# Variants of a minibinder against a bacterial DUF177 domain-containing protein

The starting design was an 89-residue minibinder with four helices, modelled against a bacterial DUF177 domain-containing protein.

Target sequence: MKLQIDRIINEEKIEIDEVIDFSNVSMPVKIVEPVKIHLNFENLGKREVRVSGEILATLRLTCVVCLEEFDEKLKIEVDETYIPETFIENRKEERPIEELSEFTYKGSYLDTFEIVRDNILEFIPPYPKCPKCASKTEEI

Starting binder: GDEELMRASDRLYDLGYKNIKAKNLYKKIIREFKRRYPKEHEEGFKKYEEAMKKGVRVRLSSQFPPDKYAKIVRVHYKKIREVLEEAEQ

In silico complex, binder last:
Amino acid sequence: MKLQIDRIINEEKIEIDEVIDFSNVSMPVKIVEPVKIHLNFENLGKREVRVSGEILATLRLTCVVCLEEFDEKLKIEVDETYIPETFIENRKEERPIEELSEFTYKGSYLDTFEIVRDNILEFIPPYPKCPKCASKTEEI
Amino acid sequence: GDEELMRASDRLYDLGYKNIKAKNLYKKIIREFKRRYPKEHEEGFKKYEEAMKKGVRVRLSSQFPPDKYAKIVRVHYKKIREVLEEAEQ
Repeated sequence: MKLQIDRIINEEKIEIDEVIDFSNVSMPVKIVEPVKIHLNFENLGKREVRVSGEILATLRLTCVVCLEEFDEKLKIEVDETYIPETFIENRKEERPIEELSEFTYKGSYLDTFEIVRDNILEFIPPYPKCPKCASKTEEI
Repeated sequence: GDEELMRASDRLYDLGYKNIKAKNLYKKIIREFKRRYPKEHEEGFKKYEEAMKKGVRVRLSSQFPPDKYAKIVRVHYKKIREVLEEAEQ
């Protein structure tokens, strides 16, 4: 879903409470049910937007110890600030460290689907262990 | 050395499952790499996706040229250490 920046600016805050179907999306793991999202898009001024809330996803993973499939329910917290990419293009080499806390967007909208997809991709555990095997190994 | 920088980035990635500050910092470092080295980012991300589809679990940043990626990590090393040390307390 493409959420127009001008709409966020005019409304000051937009709350999205939706269910996203990933069944036709190429993902490195199976998303076993539609993804539930609760996201707030807040106007911060100067065309800057805060995106905050949560993503509820269920991933089908294969345990690296017993090789059995299991489903893991994840609550992924989102708290991100988006600024126009053009604000950074003239300052590529001299960006202050505090400005590295922002993400960027192109054009006139935020793509809610891409934000959700990226957060899920970054949250996939590299070495999944089912509850039984995780308790036996006591890994940190 | 570059190996210490790469290890710090790896720890930041691993911590990101439990720590939103670590997740967001890692994500921002990856976007800085993409901005400065867009060709290398595209090639690395394709390798990352291919590996993950084959069931090979790797960290995204391990698919980038280490000399170039380490330059970005070095700029942010102090902040990385602060996040890592805060999480260990």

The binder's second helix ran across the target's strands, with I20, K23 and K27 meeting target E77 and E80, and K28 and R31 resting against target L100, S101 and F103. From the first helix, Y13 and Y17 covered target F123, P125 and P126, joined by R57 from a loop. The third helix placed M52 on target P28 and paired E49 with target R117, while H76 in the fourth reached target L100. All structures and effects on binding described here were computed, not measured. Each step edited the best design so far, the incumbent.

1. V to G at position 58 was predicted to improve binding and gave a new incumbent. The loop valine had made no stable contact, whereas glycine formed a backbone-to-backbone hydrogen bond with target P126, probably helped by its conformational freedom. Binder Y13 and Y17 also gained contacts around target F123, although the salt bridge from binder E49 to target R117 was lost.

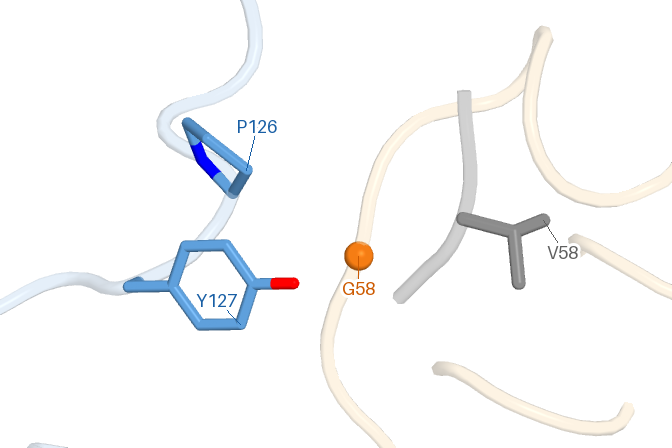
V to G at position 58 beside target P126 and Y127, with the old side chain gray, the new orange and target residues blue. Dashes in these pictures mark polar contacts in a single prediction; some don't hold up in repeat predictions, and the text doesn't count them.

2. E to L at position 32, with V to F at position 75, scored far below the incumbent. The original residues, in the second and fourth helices, both lay against target E98. Bulky hydrophobic groups may suit that acidic neighbour poorly, but the variant could not be placed reliably, and neither edit can be blamed alone.

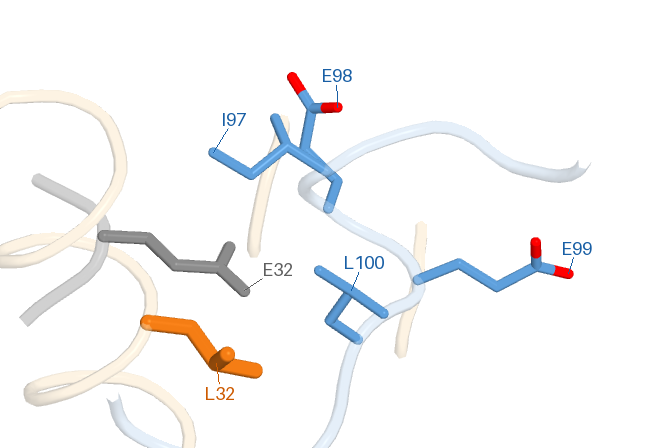
E to L at position 32, near target I97, E98, E99 and L100.

3. R to K at position 57 left predicted binding about the same and was not kept. Lysine retained the packing against target V64 and Y127 but lost the contact with target P126 and the hydrogen bond to the target T62 backbone. Those interactions apparently contributed little overall.

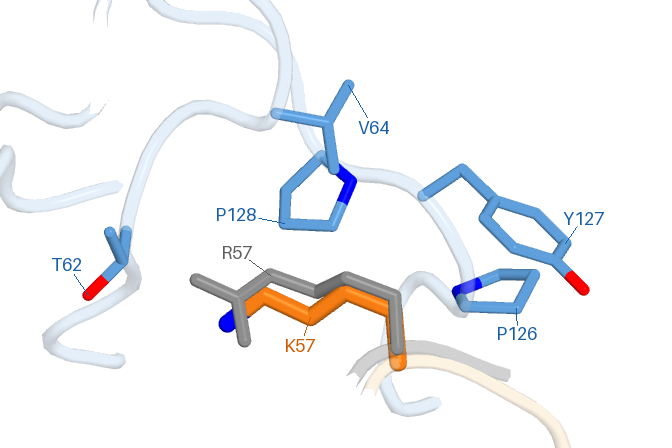
R to K at position 57, with target T62, V64 and P126 to P128.

4. R to Q at position 57 scored level with the incumbent, which stayed. Glutamine preserved the hydrogen bond to target T62 and still leaned on target V64 and Y127. Since a neutral amide served as well as arginine or lysine, this loop position seemed not to need a positive charge.

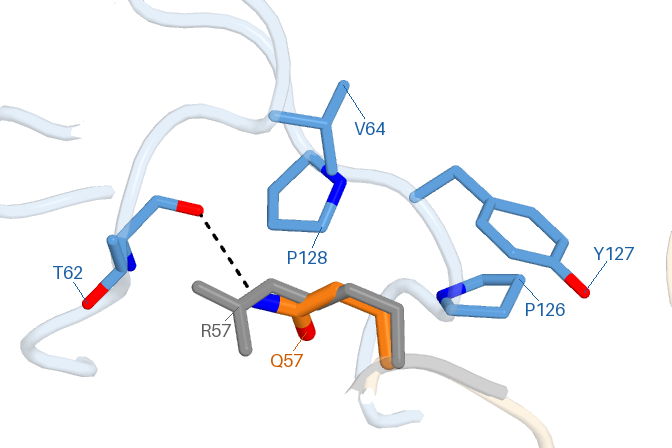
R to Q at position 57, alongside target T62, V64 and P126 to P128.

5. With K to I at position 34, predicted binding was weaker. This second-helix lysine had been close to target R117, so removing its charge might have relieved repulsion. Isoleucine, however, found no lasting partner, and binder K23 and K28 lost hydrogen bonds to the backbone of target E77 and L100. The cost may have been indirect, and lysine stayed.

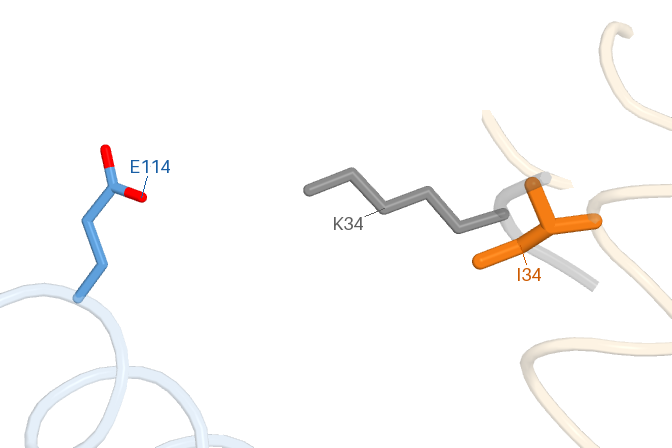
K to I at position 34, shown with target E114.

6. E to M at position 32, together with V to R at position 75, was predicted to impair binding severely and was dropped. Arginine might have complemented target E98, which both original residues touched, but no trustworthy arrangement of the complex emerged. There were therefore no new contacts to explain the loss.

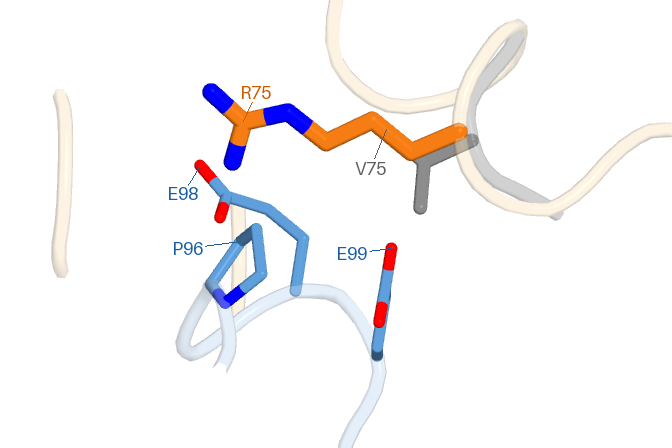
V to R at position 75, with the variant laid onto the earlier design's pose near target P96, E98 and E99.

7. K to E at position 28 scored below the incumbent. From the second helix, lysine had donated hydrogen bonds to the backbone of target L100 and E102 and lain against target L100 and F103. Glutamate held no consistent contact, plausibly because a carboxylate cannot donate to backbone carbonyls and would be repelled by this acidic stretch.

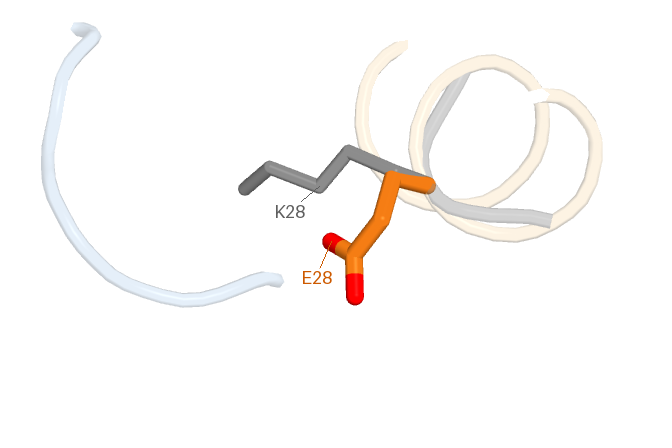
K to E at position 28, with the old binder laid onto the new pose and no target residue near enough to draw.

8. V to N at position 75 made no appreciable difference to predicted binding, so valine stayed. Asparagine only grazed target E98, where valine had packed, suggesting that this contact was dispensable. That tolerance did not settle the paired edits of steps 2 and 6, which had put much larger side chains here.

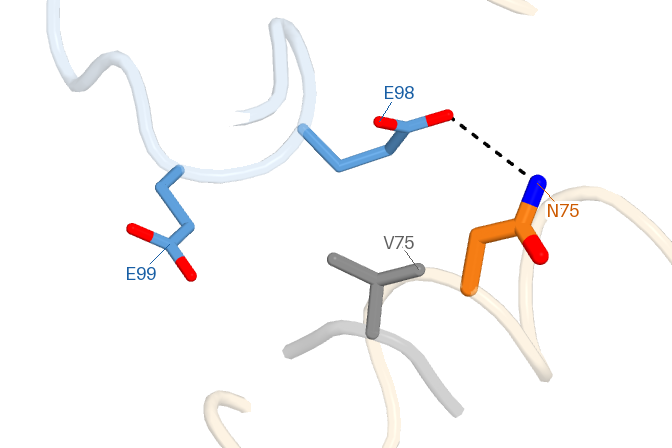
V to N at position 75, next to target E98 and E99.

9. Y to E at position 17 scored about the same as the incumbent and was not adopted. Tyrosine had hydrogen-bonded to the backbone of target F123 and I124 and packed against target F123 and P126, whereas glutamate merely brushed that proline. The contacts do not explain why so much could be given up without penalty.

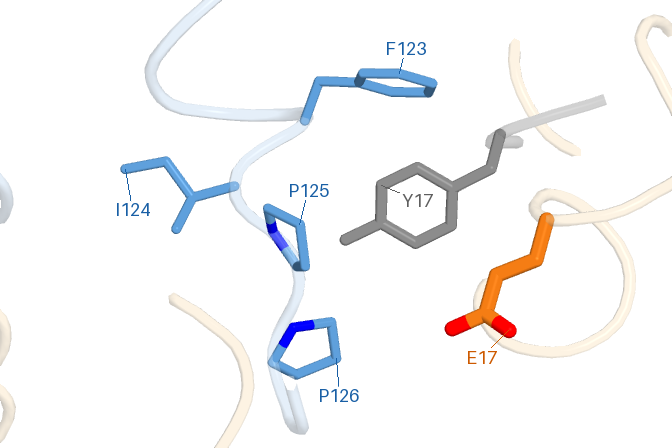
Y to E at position 17, facing target F123 to P126.

10. R to V at position 31, combined with R to K at position 57, left predicted binding essentially unchanged, and the incumbent stood. Valine still touched target F103 but lost arginine's hydrogen bond to target Y82 and salt bridge to target D118. Lysine, already tolerated alone, lay against target V64, Y127 and P128. A new salt bridge from binder K27 to target E122 may have offset the losses.

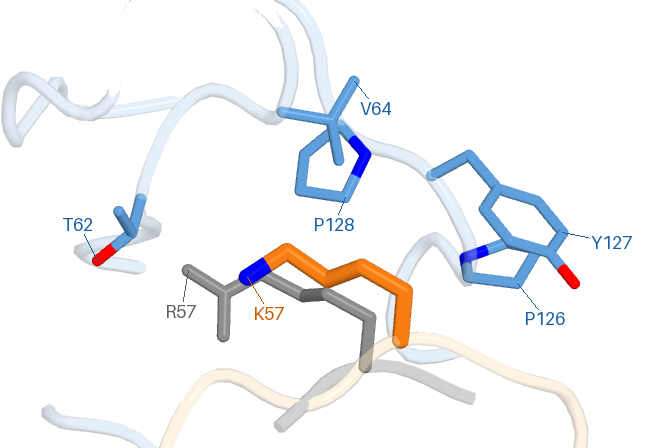
R to K at position 57, among target T62, V64 and P126 to P128.

11. Y to H at position 13 scored far above the incumbent and replaced it. Histidine kept the packing against target F123 and P126, but bonded to the backbone of target E122 instead of I124. Binder Y26 and K27 also came into contact with target F123. The smaller ring may have let the first two helices close more snugly around that phenylalanine.

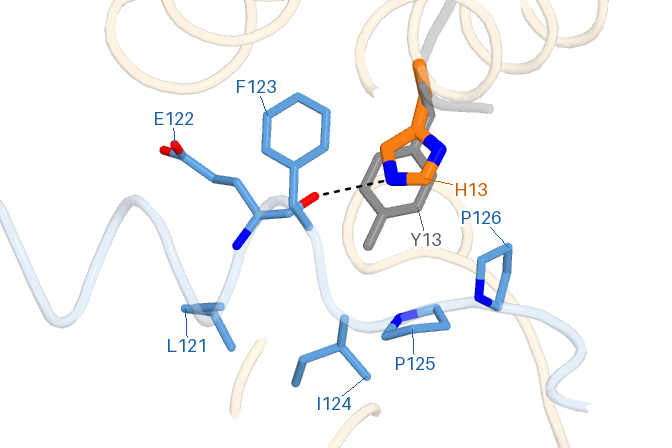
Y to H at position 13, against target L121 to P126.

12. E to W at position 49 was predicted to impair binding and was set aside. In the incumbent, this third-helix glutamate hydrogen-bonded to target S26 and touched target M27 and P28. Tryptophan covered the same patch and reached target L121, but lost the hydrogen bond, while binder K28 let go of target S101. The added packing apparently did not repay those losses.

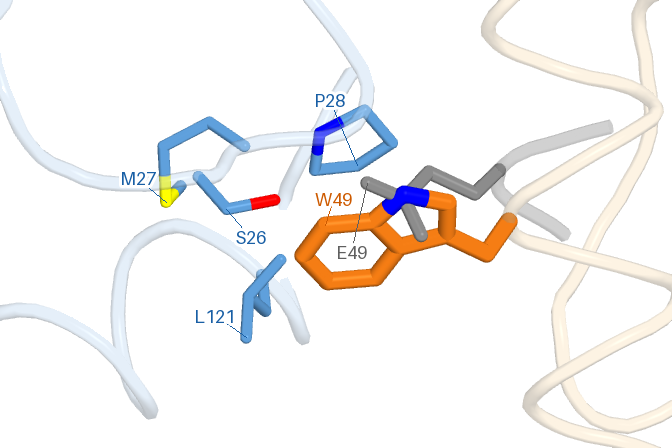
E to W at position 49, with target S26, M27, P28 and L121.

13. Predicted binding was weaker with N to F at position 24, so asparagine remained. Its amide had linked the second helix to the backbone of target D79, whereas phenylalanine could only rest against that residue. Binder H13, Y26 and K27 all lost their packing against target F123, suggesting that the bulky ring disturbed the binder's seating.

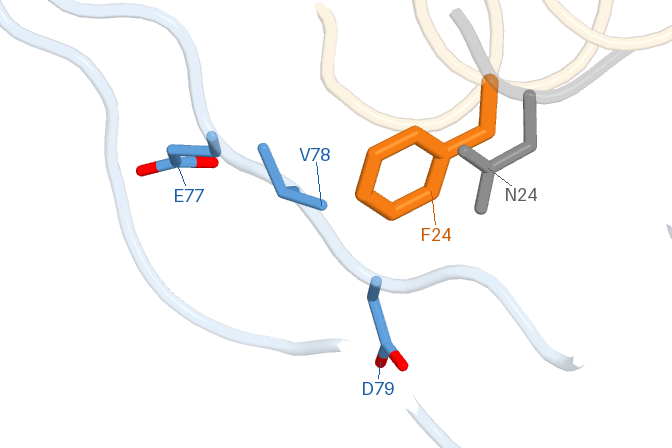
N to F at position 24, beside target E77, V78 and D79.

14. E to D at position 32, with R to L at position 35, scored far below the incumbent. The original side chains had only skimmed the target, around its E85, I88, I97 and L100, and neither replacement held a contact. Binder R31 lost its polar links to target E80 and Y82, but replacing that arginine had been tolerated in step 10. The contacts leave the size of the drop unexplained.

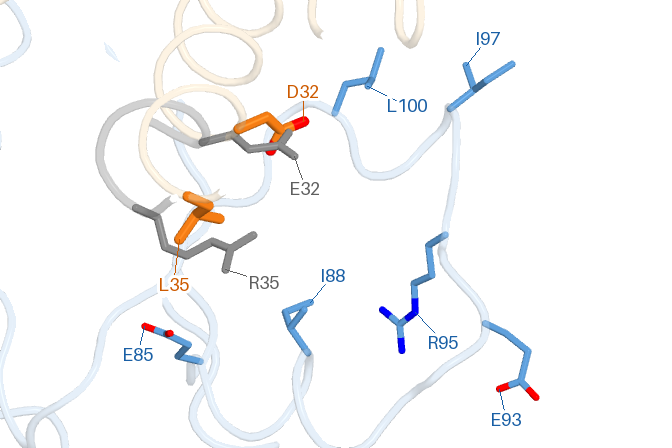
E to D at position 32 and R to L at position 35, near target E85, I88, I97 and L100.

15. E to M at position 49 gave weaker predicted binding and was not kept. Methionine lay along target S26, M27 and P28 without glutamate's hydrogen bond to the serine, and binder K28 again lost target S101. Together with the tryptophan result, this suggested that a polar partner suited the site better than hydrophobic cover.

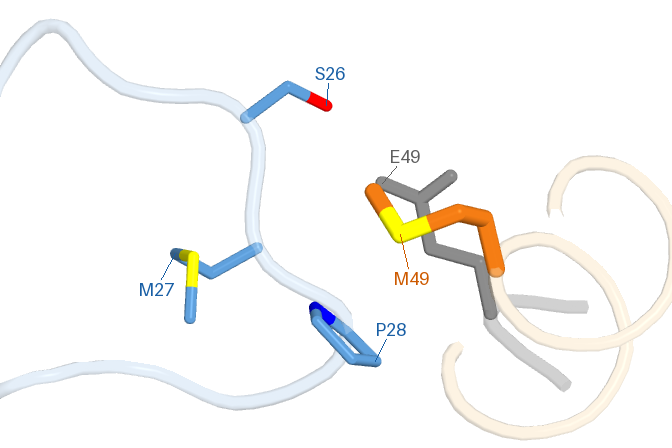
E to M at position 49, alongside target S26, M27 and P28.

16. Y to L at position 48, with R to G at position 57, was predicted to improve binding, and both edits were carried forward. Leucine, in the third helix, kept target P28 but gave up target L121, while glycine only lightly touched target V64, P126 and Y127. Binder K21 gained target L100, and binder N24 gained target S101 and F103. Less bulk may have let the second helix settle, although neither edit was tested alone.

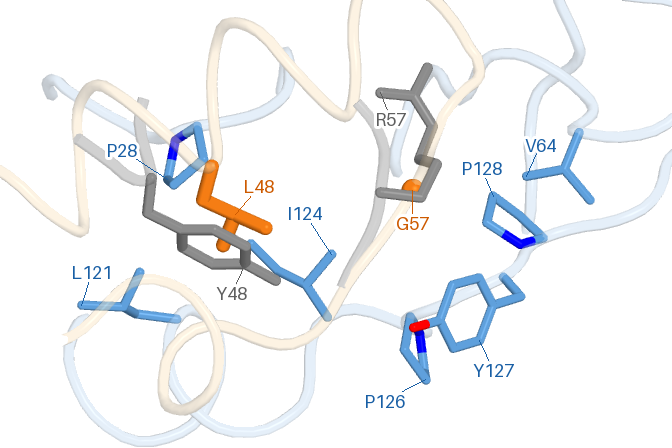
Y to L at position 48 and R to G at position 57, with target P28, V64, L121, P126 and Y127.

17. I to W at position 20 scored below the incumbent. Isoleucine, in the second helix, had fitted against target E77 and D79, whereas tryptophan made only glancing contact with target L100 and S101. Binder H13 also lost its hydrogen bond to target E122 and its packing against target F123. The indole was probably too large for the original seat and shifted the binder.

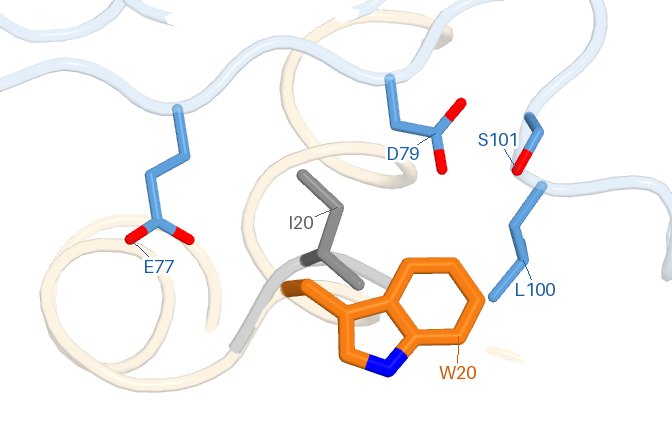
I to W at position 20, shown with target E77, D79, L100 and S101.

The best design overall came from step 16. It carried Y to H at position 13, Y to L at position 48, R to G at position 57 and V to G at position 58. It scored far above the start, and its interface was predicted with confidence.

Final binder: GDEELMRASDRLHDLGYKNIKAKNLYKKIIREFKRRYPKEHEEGFKKLEEAMKKGVGGRLSSQFPPDKYAKIVRVHYKKIREVLEEAEQ

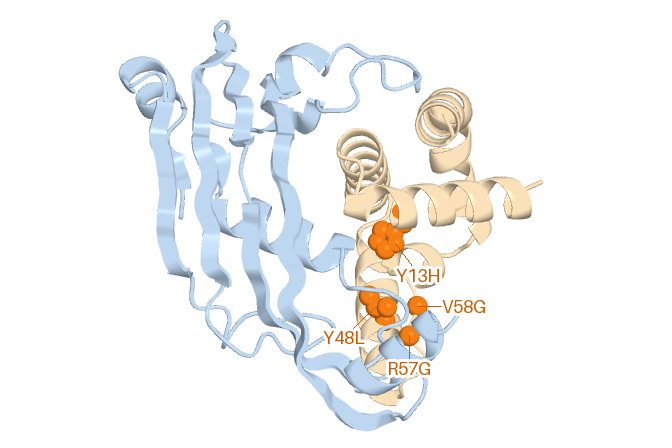
The final complex, with the target pale blue, the binder pale orange and side chains that differ from the start as orange spheres.

The predictions favored a binder that fitted closely around target E122 to P126 and hydrogen-bonded to its backbone. That meant a compact polar ring at binder position 13 and glycine at 58, with Y26 and K27 helping to enclose target F123. Smaller residues at binder positions 48 and 57 were favored as a pair.

Along the binder's second helix, the preference was for a moderate aliphatic side chain at 20, an amide at 24 for the target D79 backbone, and lysine at 28 for the backbone around target E102. Lysine also outscored isoleucine at 34, and in the third helix glutamate outscored hydrophobic residues at 49. Position 17 tolerated glutamate and position 75 asparagine, while 31 tolerated valine within a pair, so a visible contact was not always a necessary one.

The predictions argued against large aromatics at binder positions 20, 24 and 49, and against an acid at 28. Every pair that altered E32, whether with position 35 or 75, scored far lower, which makes that region one to treat cautiously even though the glutamate's own role was never isolated.